Scientist: The target is a YlbF family regulator from Bacillota, possibly a single domain of it: MELEKMARQLGAAIQQDEAYLNFEKARLANEADEELNDLMGKIRLIQMSYQVEAAKDEPDEDKMNGFNQEFQGVYSQIMANKNMQEYEKARQAVDDMMNYITGILGLCVNGEDPETCDPRAHQHDCGGECSSCSGCNH

The starting nanobody, numbered sequentially along its chain, is: EVQLVESGGGLVQAGESLRLSCAASGSILFIFSMGWYRQPPGKQREGVAAINVVDEKTYAESVKGRFAISKANAKNTVYLQMNSLRPEDTAVYYCKVRLFYSSYWGQGTQVTVSS

Predicted structure:
Amino acid sequence: MELEKMARQLGAAIQQDEAYLNFEKARLANEADEELNDLMGKIRLIQMSYQVEAAKDEPDEDKMNGFNQEFQGVYSQIMANKNMQEYEKARQAVDDMMNYITGILGLCVNGEDPETCDPRAHQHDCGGECSSCSGCNH
Amino acid sequence: EVQLVESGGGLVQAGESLRLSCAASGSILFIFSMGWYRQPPGKQREGVAAINVVDEKTYAESVKGRFAISKANAKNTVYLQMNSLRPEDTAVYYCKVRLFYSSYWGQGTQVTVSS
């Protein structure tokens, strides 16, 4: 009950965070983008053709290569789309936020101090600074 | 909607190799990238390797030259060949599949490298 209540409060705070709001805005912009919608349709058609050919006893290698080249062309157009580029940035920001939050929780489950634990700290070259990290004095 | 099946993890000695695989099934019409992440003990999850639709591959600096990513498009399967394993490679390894609007994560497989 208490942990569930705190988890729901965290969920509410996440939905007010700039990263979450930017991601929702970027997703809606993608869904309204006619170029992206048309490219999605092309991908679906190529995938259907690929799957039909791949299911044959002896798939035609030239056809399979052709479908892969079509995939690559459509993919490149999708990744050049400005709304898609903003979507990628916004998605990465939410992923980074969630990775950090779950990292803290993981450290806490392993007995680290909730107030001081840092899931990012172990990626650093620690020269003299590692000895100052020895508040952990092991 | 999308199910990921990971395999290949385990316990090995330093210097040995492992090959991870991850097969995606379900409603998979357009996979944009497939990749591997890992979470070492006491650390944030970090990217290891990824491969996209145009076969562009990216690697974390710590694994370049030792790990190789590949895929089988007809099977919606991604592989991670891990050579010259070190104790520092000990982590839970996660498969990630990215579609147009969504991403899916595997449950993770433990890789432990003893010295």

Colleague: All the structures and binding changes here are computed predictions, not measurements.

Scientist: The first trial is F100→Y in the binder's CDR3, where phenylalanine rests against target M40, I78 and M84. What happens?

Colleague: Predicted affinity is essentially unchanged, so the starting design remains the parent, the best so far. Tyrosine keeps M40 and M84 but loses I78. Its hydroxyl seems to offer little among these nonpolar side chains.

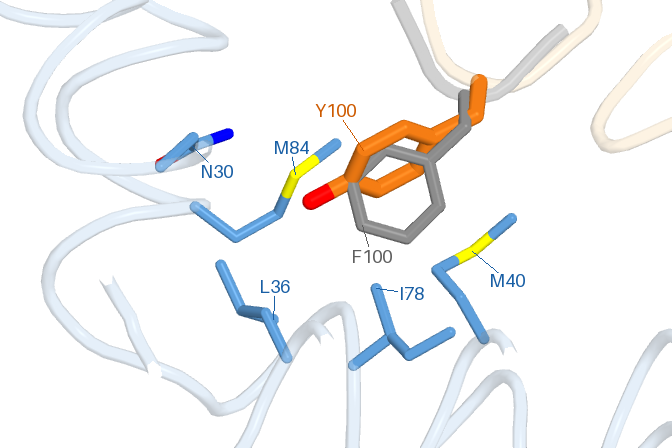
F100→Y near target M40, I78 and M84, with the old side chain gray, the new one orange and target residues blue. The close-ups each come from a single predicted structure, whose polar contacts are dashed; some don't hold up in repeat predictions, and the text doesn't count them.

Scientist: And F100→I, at that same patch?

Colleague: That comes out ahead in the prediction and becomes the parent. Isoleucine touches target M40 and I78. Binder N52 gains a hydrogen bond to target Y75, while binder L29 leaves target R44 and binder K96 loses its salt bridge to target D95. A compact, branched side chain may fit this hydrophobic patch better than a ring.

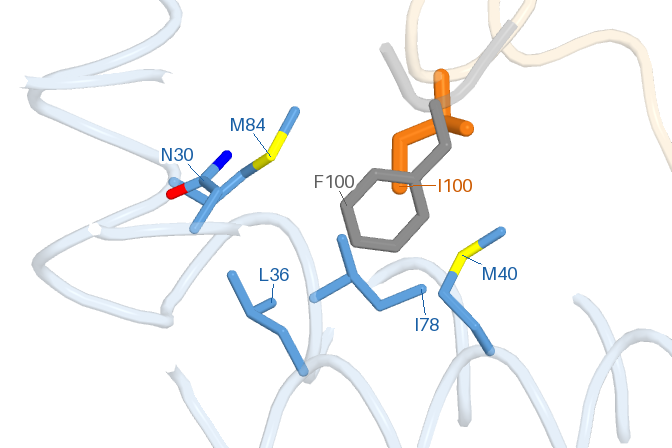
F100→I near target M40, I78 and M84.

Scientist: Take F30→M + R98→Y + Y101→E. In the parent, CDR1's F30 touches target Q47. In CDR3, R98 forms a salt bridge with target E88 near R91, and Y101 lies against target Y87.

Colleague: Predicted affinity decreases sharply, and the nanobody sits in a different orientation. M30 now meets target M84 and Y87, Y98 grazes Q47 and Q51, and E101 hydrogen-bonds to N68. Losing both a charge pair and an aromatic contact may unseat CDR3, though no single replacement can be blamed.

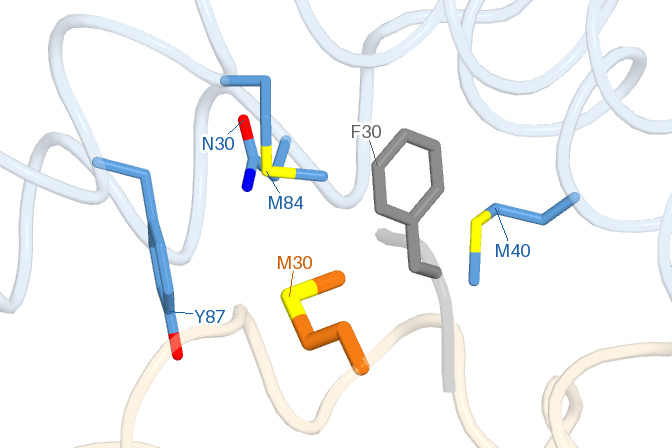
F30→M near target M84 and Y87, with the old binder laid onto the new pose.

Scientist: What about S103→D? That CDR3 serine has no lasting contact with the target.

Colleague: It comes out level in the prediction, so the parent stays. The pose shifts, and D103 forms a salt bridge with target R91 but also sits near the negative D95. Binder R98 pairs with D95, and binder K43 hydrogen-bonds to the target's A121 backbone. Attraction and repulsion may roughly cancel.

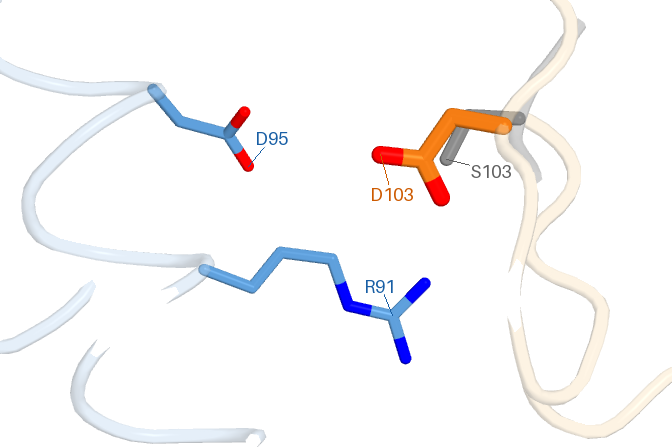
S103→D near target R91 and D95.

Scientist: In CDR1, L29 lies against target Q47 and Y50. What does L29→A do?

Colleague: Predicted affinity holds steady, and the replacement is not kept. The binder shifts, and alanine only brushes Q47. Leucine's contacts apparently contribute little here, or the shift compensates.

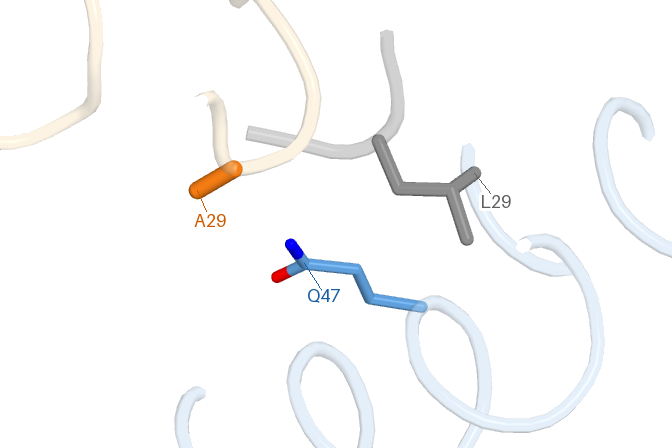
L29→A near target Q47, with the old binder laid onto the new pose.

Scientist: Suppose it is I28→L + L29→A + V54→I. CDR1's I28 has no stable contact, L29 meets target Q47 and Y50, and CDR2's V54 meets target Q72 and Y75.

Colleague: The prediction puts it about even with the parent, which stays. L28 makes backbone hydrogen bonds to target Q47 and Q51, A29 grazes Q47, and I54 keeps valine's partners. Binder V53 adds a backbone hydrogen bond to target Q72. These bonds bring no net benefit, perhaps because they merely replace bonds to water.

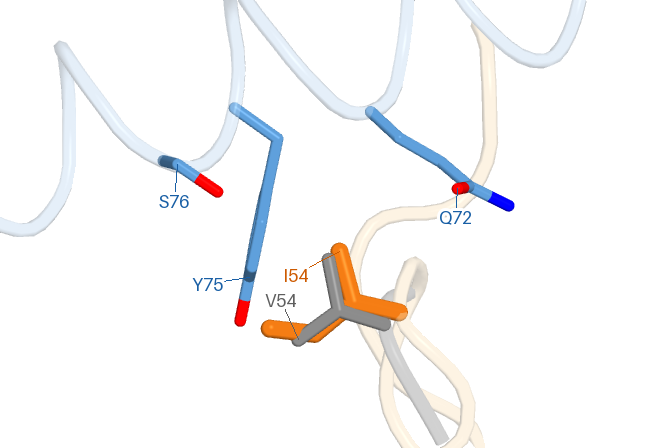
V54→I near target Q72, Y75 and S76.

Scientist: How does V53→Y fare? This CDR2 valine sits against target F71, Q72 and Y75.

Colleague: It falls behind in the prediction. Tyrosine keeps Y75 and makes a backbone hydrogen bond to Q72, but loses F71. As the pose shifts, binder Y101 reaches target M84, while binder N52 loses Y75 and binder F32 loses I78. The ring is probably too bulky to let its neighbors settle against the helix.

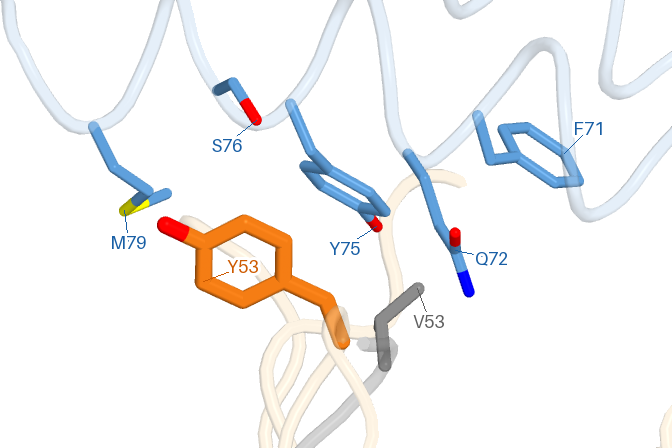
V53→Y near target F71, Q72 and Y75.

Scientist: Consider S27→R + I31→L + V53→I. In CDR1, S27 has no regular partner and I31 just brushes target F71. V53 has its F71, Q72 and Y75 contacts.

Colleague: Predicted affinity decreases. In a shifted pose, R27 makes a backbone hydrogen bond to target Q51, and L31 loses its faint contact. I53 touches F71 and Y75, with a backbone hydrogen bond to Q72. Binder Y101 again reaches target M84. These contacts don't explain the decline.

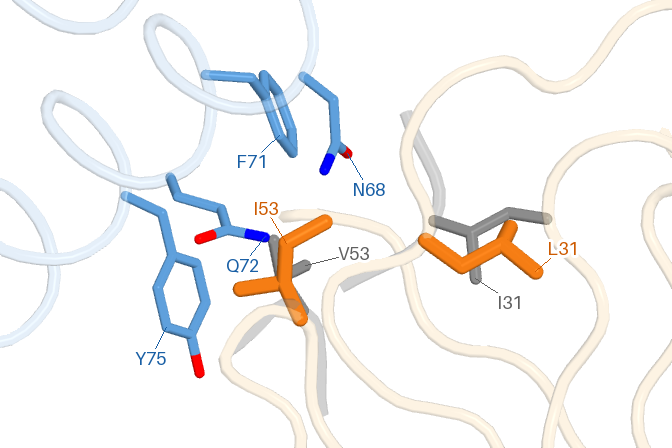
V53→I and I31→L near target N68, F71, Q72 and Y75.

Scientist: And S27→D + F30→W + R98→E? S27 is free, F30 touches target Q47, and R98 pairs with target E88 near R91.

Colleague: This lands far behind in the prediction. The pose shifts, D27 finds no partner, W30 spreads over target Q47, Y50 and F71, and E98 pairs with R91 instead of E88. Both trials altering binder F30 and R98 fare badly, suggesting that at least one matters, without separating them.

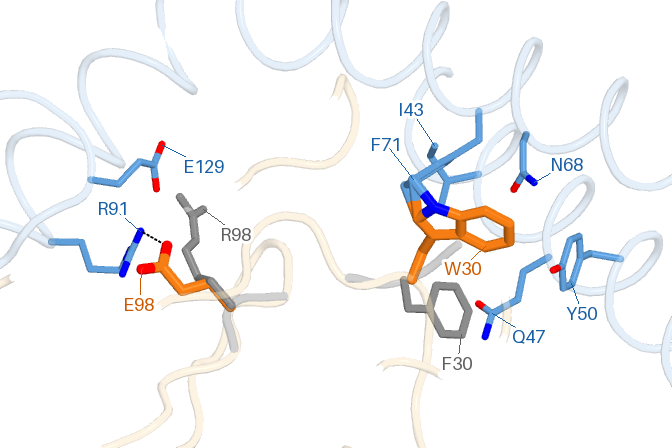
F30→W and R98→E near target Q47, Y50, F71 and R91.

Scientist: What of L29→I + V53→P + V54→L? L29 contacts target Q47 and Y50, while both valines contact Q72 and Y75, with V53 also reaching F71.

Colleague: Predicted affinity increases, and all three pass into the new parent. I29 keeps leucine's partners and adds a backbone hydrogen bond to Q47. P53 rests on F71 and Y75, with a backbone hydrogen bond to Q72, and L54 covers Q72 and Y75. Binder framework residue Q44 gains a backbone hydrogen bond to target Q123, while binder N52 loses its bond to Y75. Proline may steady CDR2 and leucine may fit more snugly, but the credit belongs to the combination.

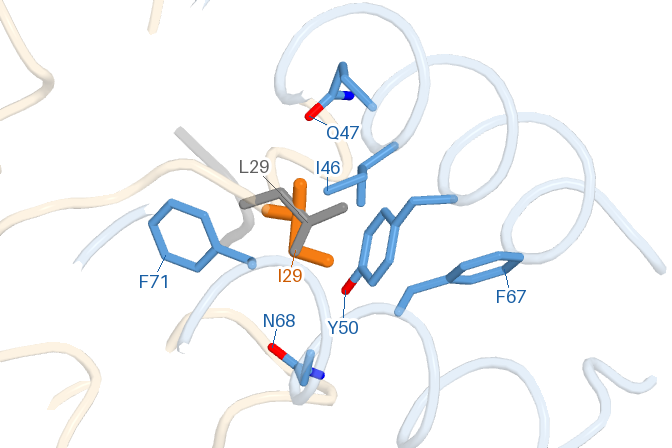
L29→I near target Q47 and Y50.

Scientist: From that parent, take I29→A + I31→P + S102→D. I29 holds target Q47 and Y50, I31 grazes F71, and CDR3's S102 has no lasting contact.

Colleague: There is no real change in predicted affinity, so none is kept. A29 retains Q47 and its hydrogen bond but loses Y50, P31 still grazes F71, and D102 has no partner. With a shift in pose, binder F30 gains target F67 and binder Y101 gains M40, while binder I100 loses I78. Gains and losses may balance.

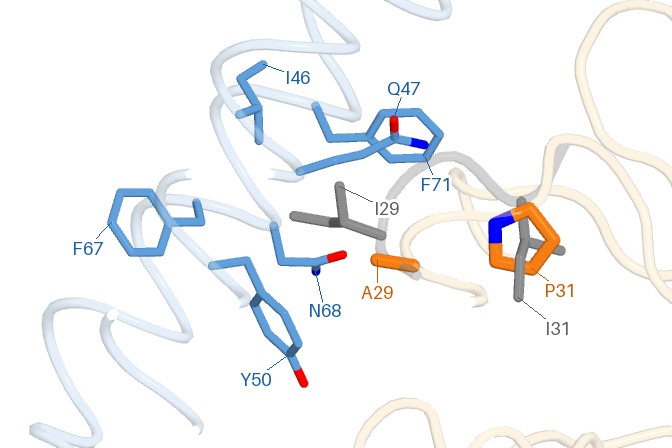
I29→A and I31→P near target Q47, Y50, F67 and F71.

Scientist: Binder Y101 hydrogen-bonds to target N30 and leans on Y87. What does Y101→W do?

Colleague: It comes out behind in the prediction. Tryptophan touches N30, M84 and Y87, and binder K43 reaches target H122, but the N30 hydrogen bond disappears. Tyrosine's combination of ring and hydroxyl probably suits this partly polar site better than extra bulk does.

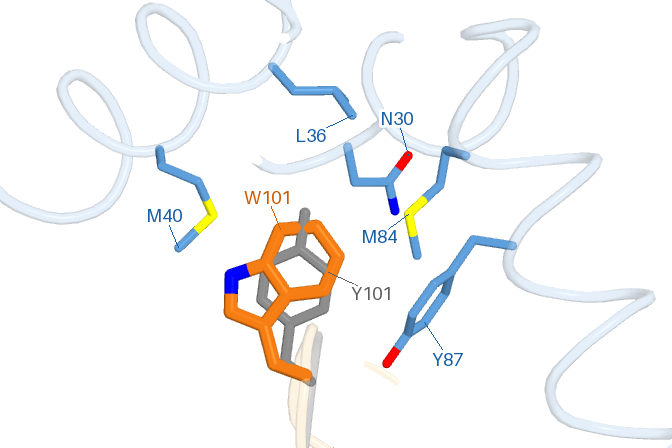
Y101→W near target N30, M84 and Y87.

Scientist: What about I31→P alone, where isoleucine only skims target F71?

Colleague: Predicted affinity increases, making this the parent. Proline also only skims F71, but the pose shifts and binder F30 gains target F67. Proline restricts the backbone, so it may shape CDR1 to present its neighbor better. In the earlier combination, I29→A, S102→D or both apparently offset this benefit.

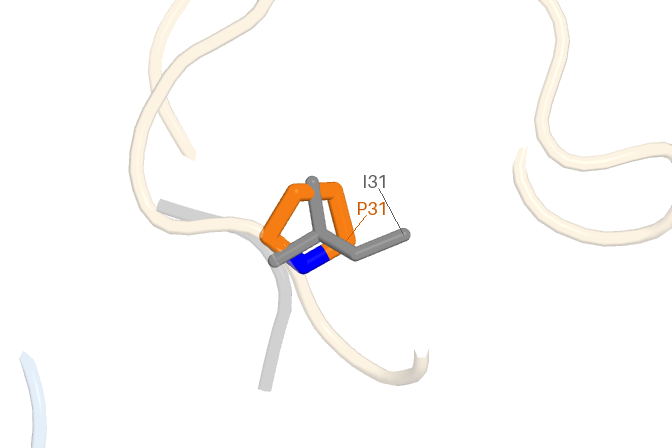
I31→P, with no target residue close enough to be drawn.

Scientist: Then P31→L + F32→Y + I100→P. P31 grazes target F71, CDR1's F32 nestles among F71, Y75, I78 and M79, and I100 contacts M40, I78 and M84.

Colleague: The prediction places it behind the parent. L31 touches F71, and Y32 hydrogen-bonds to target Q47 but keeps only F71 of its old partners. P100 keeps M40 and makes a backbone hydrogen bond to target R91. Binder I28 reaches target Y50 and Q51, and binder R98 pairs with D95, while binder I29 loses Q47 and Y50. The lost hydrophobic contact may outweigh the new bonds, though undoing P31 could contribute too.

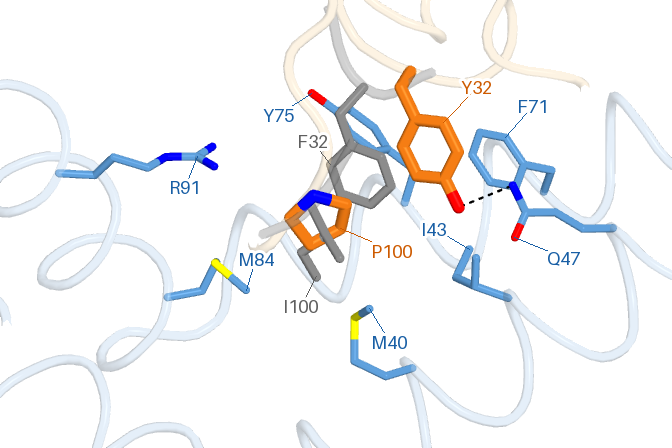
I100→P and F32→Y near target M40, Q47, F71 and R91.

Scientist: How about L54→V + I100→K + Y101→L? L54 covers target Q72 and Y75, I100 sits at M40, I78 and M84, and Y101 engages N30 and Y87.

Colleague: Predicted affinity decreases. The pose shifts, V54 keeps only Q72, and K100 touches target M40 and I43. L101 meets M40, M84 and Y87 but has no hydroxyl for N30. Binder F32 gains I43, while binder R98 stops resting on R91. A charge in the hydrophobic patch is a plausible cost, though any of the three could contribute.

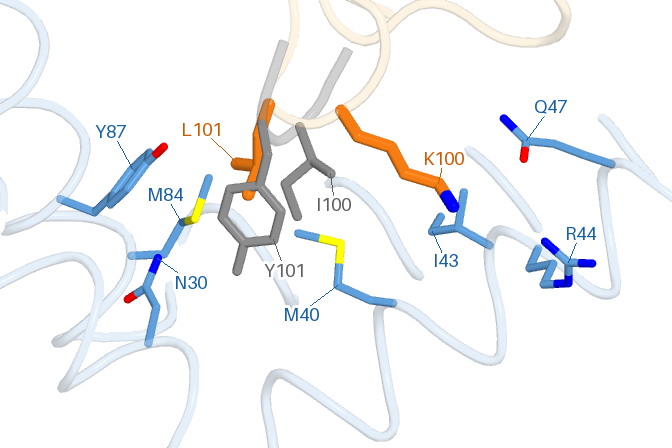
I100→K and Y101→L near target M40, I43, M84 and Y87.

Scientist: And L54→Q by itself, where leucine lies across target Q72 and Y75?

Colleague: The decrease in predicted affinity is large. Glutamine keeps Y75 and hydrogen-bonds to target S76, but loses Q72. Binder framework residue R45 also loses its backbone hydrogen bond to target N99. Valine, isoleucine and leucine all sit here in better-performing designs, so the site probably wants a nonpolar side chain, and a polar amide is costly to shield from water.

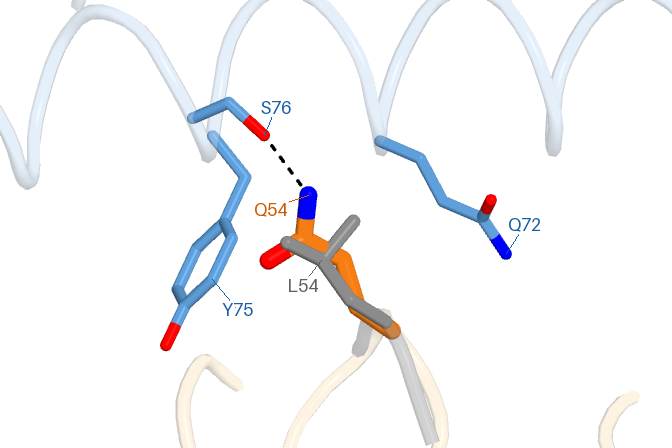
L54→Q near target Q72, Y75 and S76.

Scientist: Take P31→Y + P53→I + Y101→N. P31 brushes target F71, P53 touches F71 and Y75 with a backbone hydrogen bond to Q72, and Y101 engages N30 and Y87.

Colleague: It comes out well behind in the prediction. Y31 still only brushes F71, I53 touches F71, Q72 and Y75 without the hydrogen bond, and N101 has no stable contact. Binder I29 loses its bond to target Q47. Removing both prolines may loosen the loops while CDR3 loses an anchor, but the effects can't be separated.

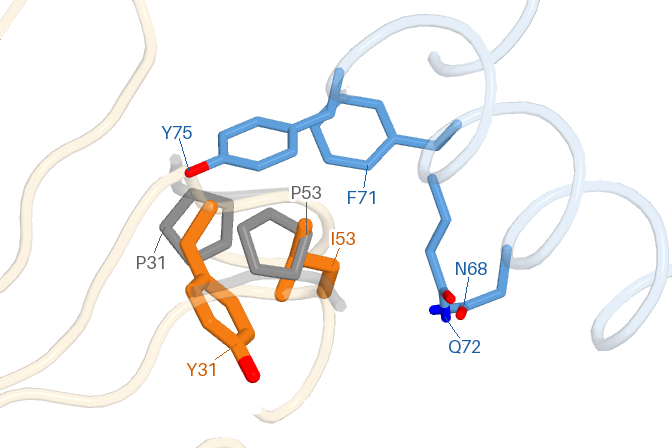
P53→I and P31→Y near target N68, F71, Q72 and Y75.

Scientist: Binder S103 still has no lasting contact. What does S103→D do in this parent?

Colleague: Predicted affinity stays about the same, and serine remains. D103 sits near target D95, now without a salt bridge to R91. The pose shifts, binder R98 pairs with D95, and binder F32 and Y101 gain target I43 and M84 respectively, while binder I100 loses I78 and M84. The replacement seems to rearrange contacts for no net gain.

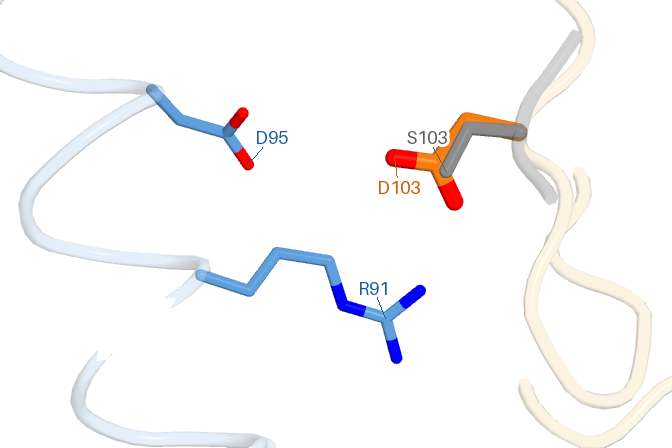
S103→D near target R91 and D95.

Scientist: Which design is best overall?

Colleague: The one carrying L29→I + I31→P + V53→P + V54→L + F100→I. It comes out far ahead of the start in the prediction, with a confidently modelled interface: EVQLVESGGGLVQAGESLRLSCAASGSIIFPFSMGWYRQPPGKQREGVAAINPLDEKTYAESVKGRFAISKANAKNTVYLQMNSLRPEDTAVYYCKVRLIYSSYWGQGTQVTVSS

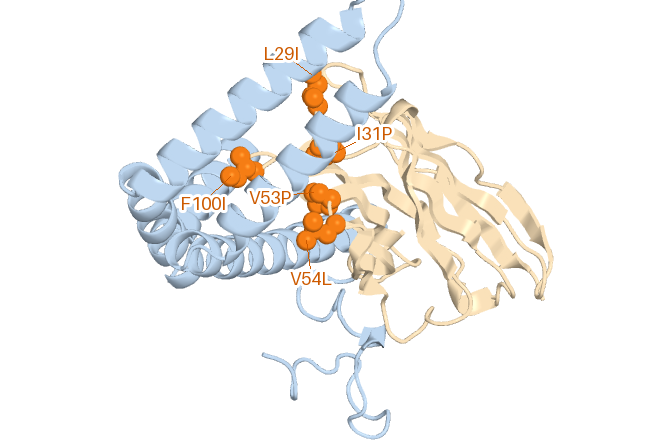
The final complex, with the target pale blue, the binder pale orange and side chains that differ from the start as orange spheres.

Scientist: So what does this target want from a binder?

Colleague: The predictions favor nonpolar side chains fitted closely to its helices. Binder F30 lies among target I46, Q47, Y50, F67, N68 and F71, and binder F32 covers F71, Y75, I78 and M79, although neither is tested alone. Binder 100 favors isoleucine over an aromatic ring against target M40, I78 and M84. Binder 54 favors an aliphatic residue such as leucine over target Q72 and Y75.

Proline is favored at binder 31, probably for loop shape. Proline at 53 and isoleucine at 29 are supported only as part of a combination.

For polar contacts, the favored design keeps binder Y101 at target N30 and Y87, and the salt bridges from binder R98 to target E88 and binder K96 to target D95. Its framework Q44 and R45 make backbone hydrogen bonds to target P119 and N99 respectively.

The predictions argue against glutamine at binder 54, tyrosine at 53 and tryptophan at 101, and less directly against lysine at 100 or replacing F30 and R98 together. Aspartate at 103 brings no predicted gain, and a new hydrogen bond or salt bridge is little reason to give up a good hydrophobic fit.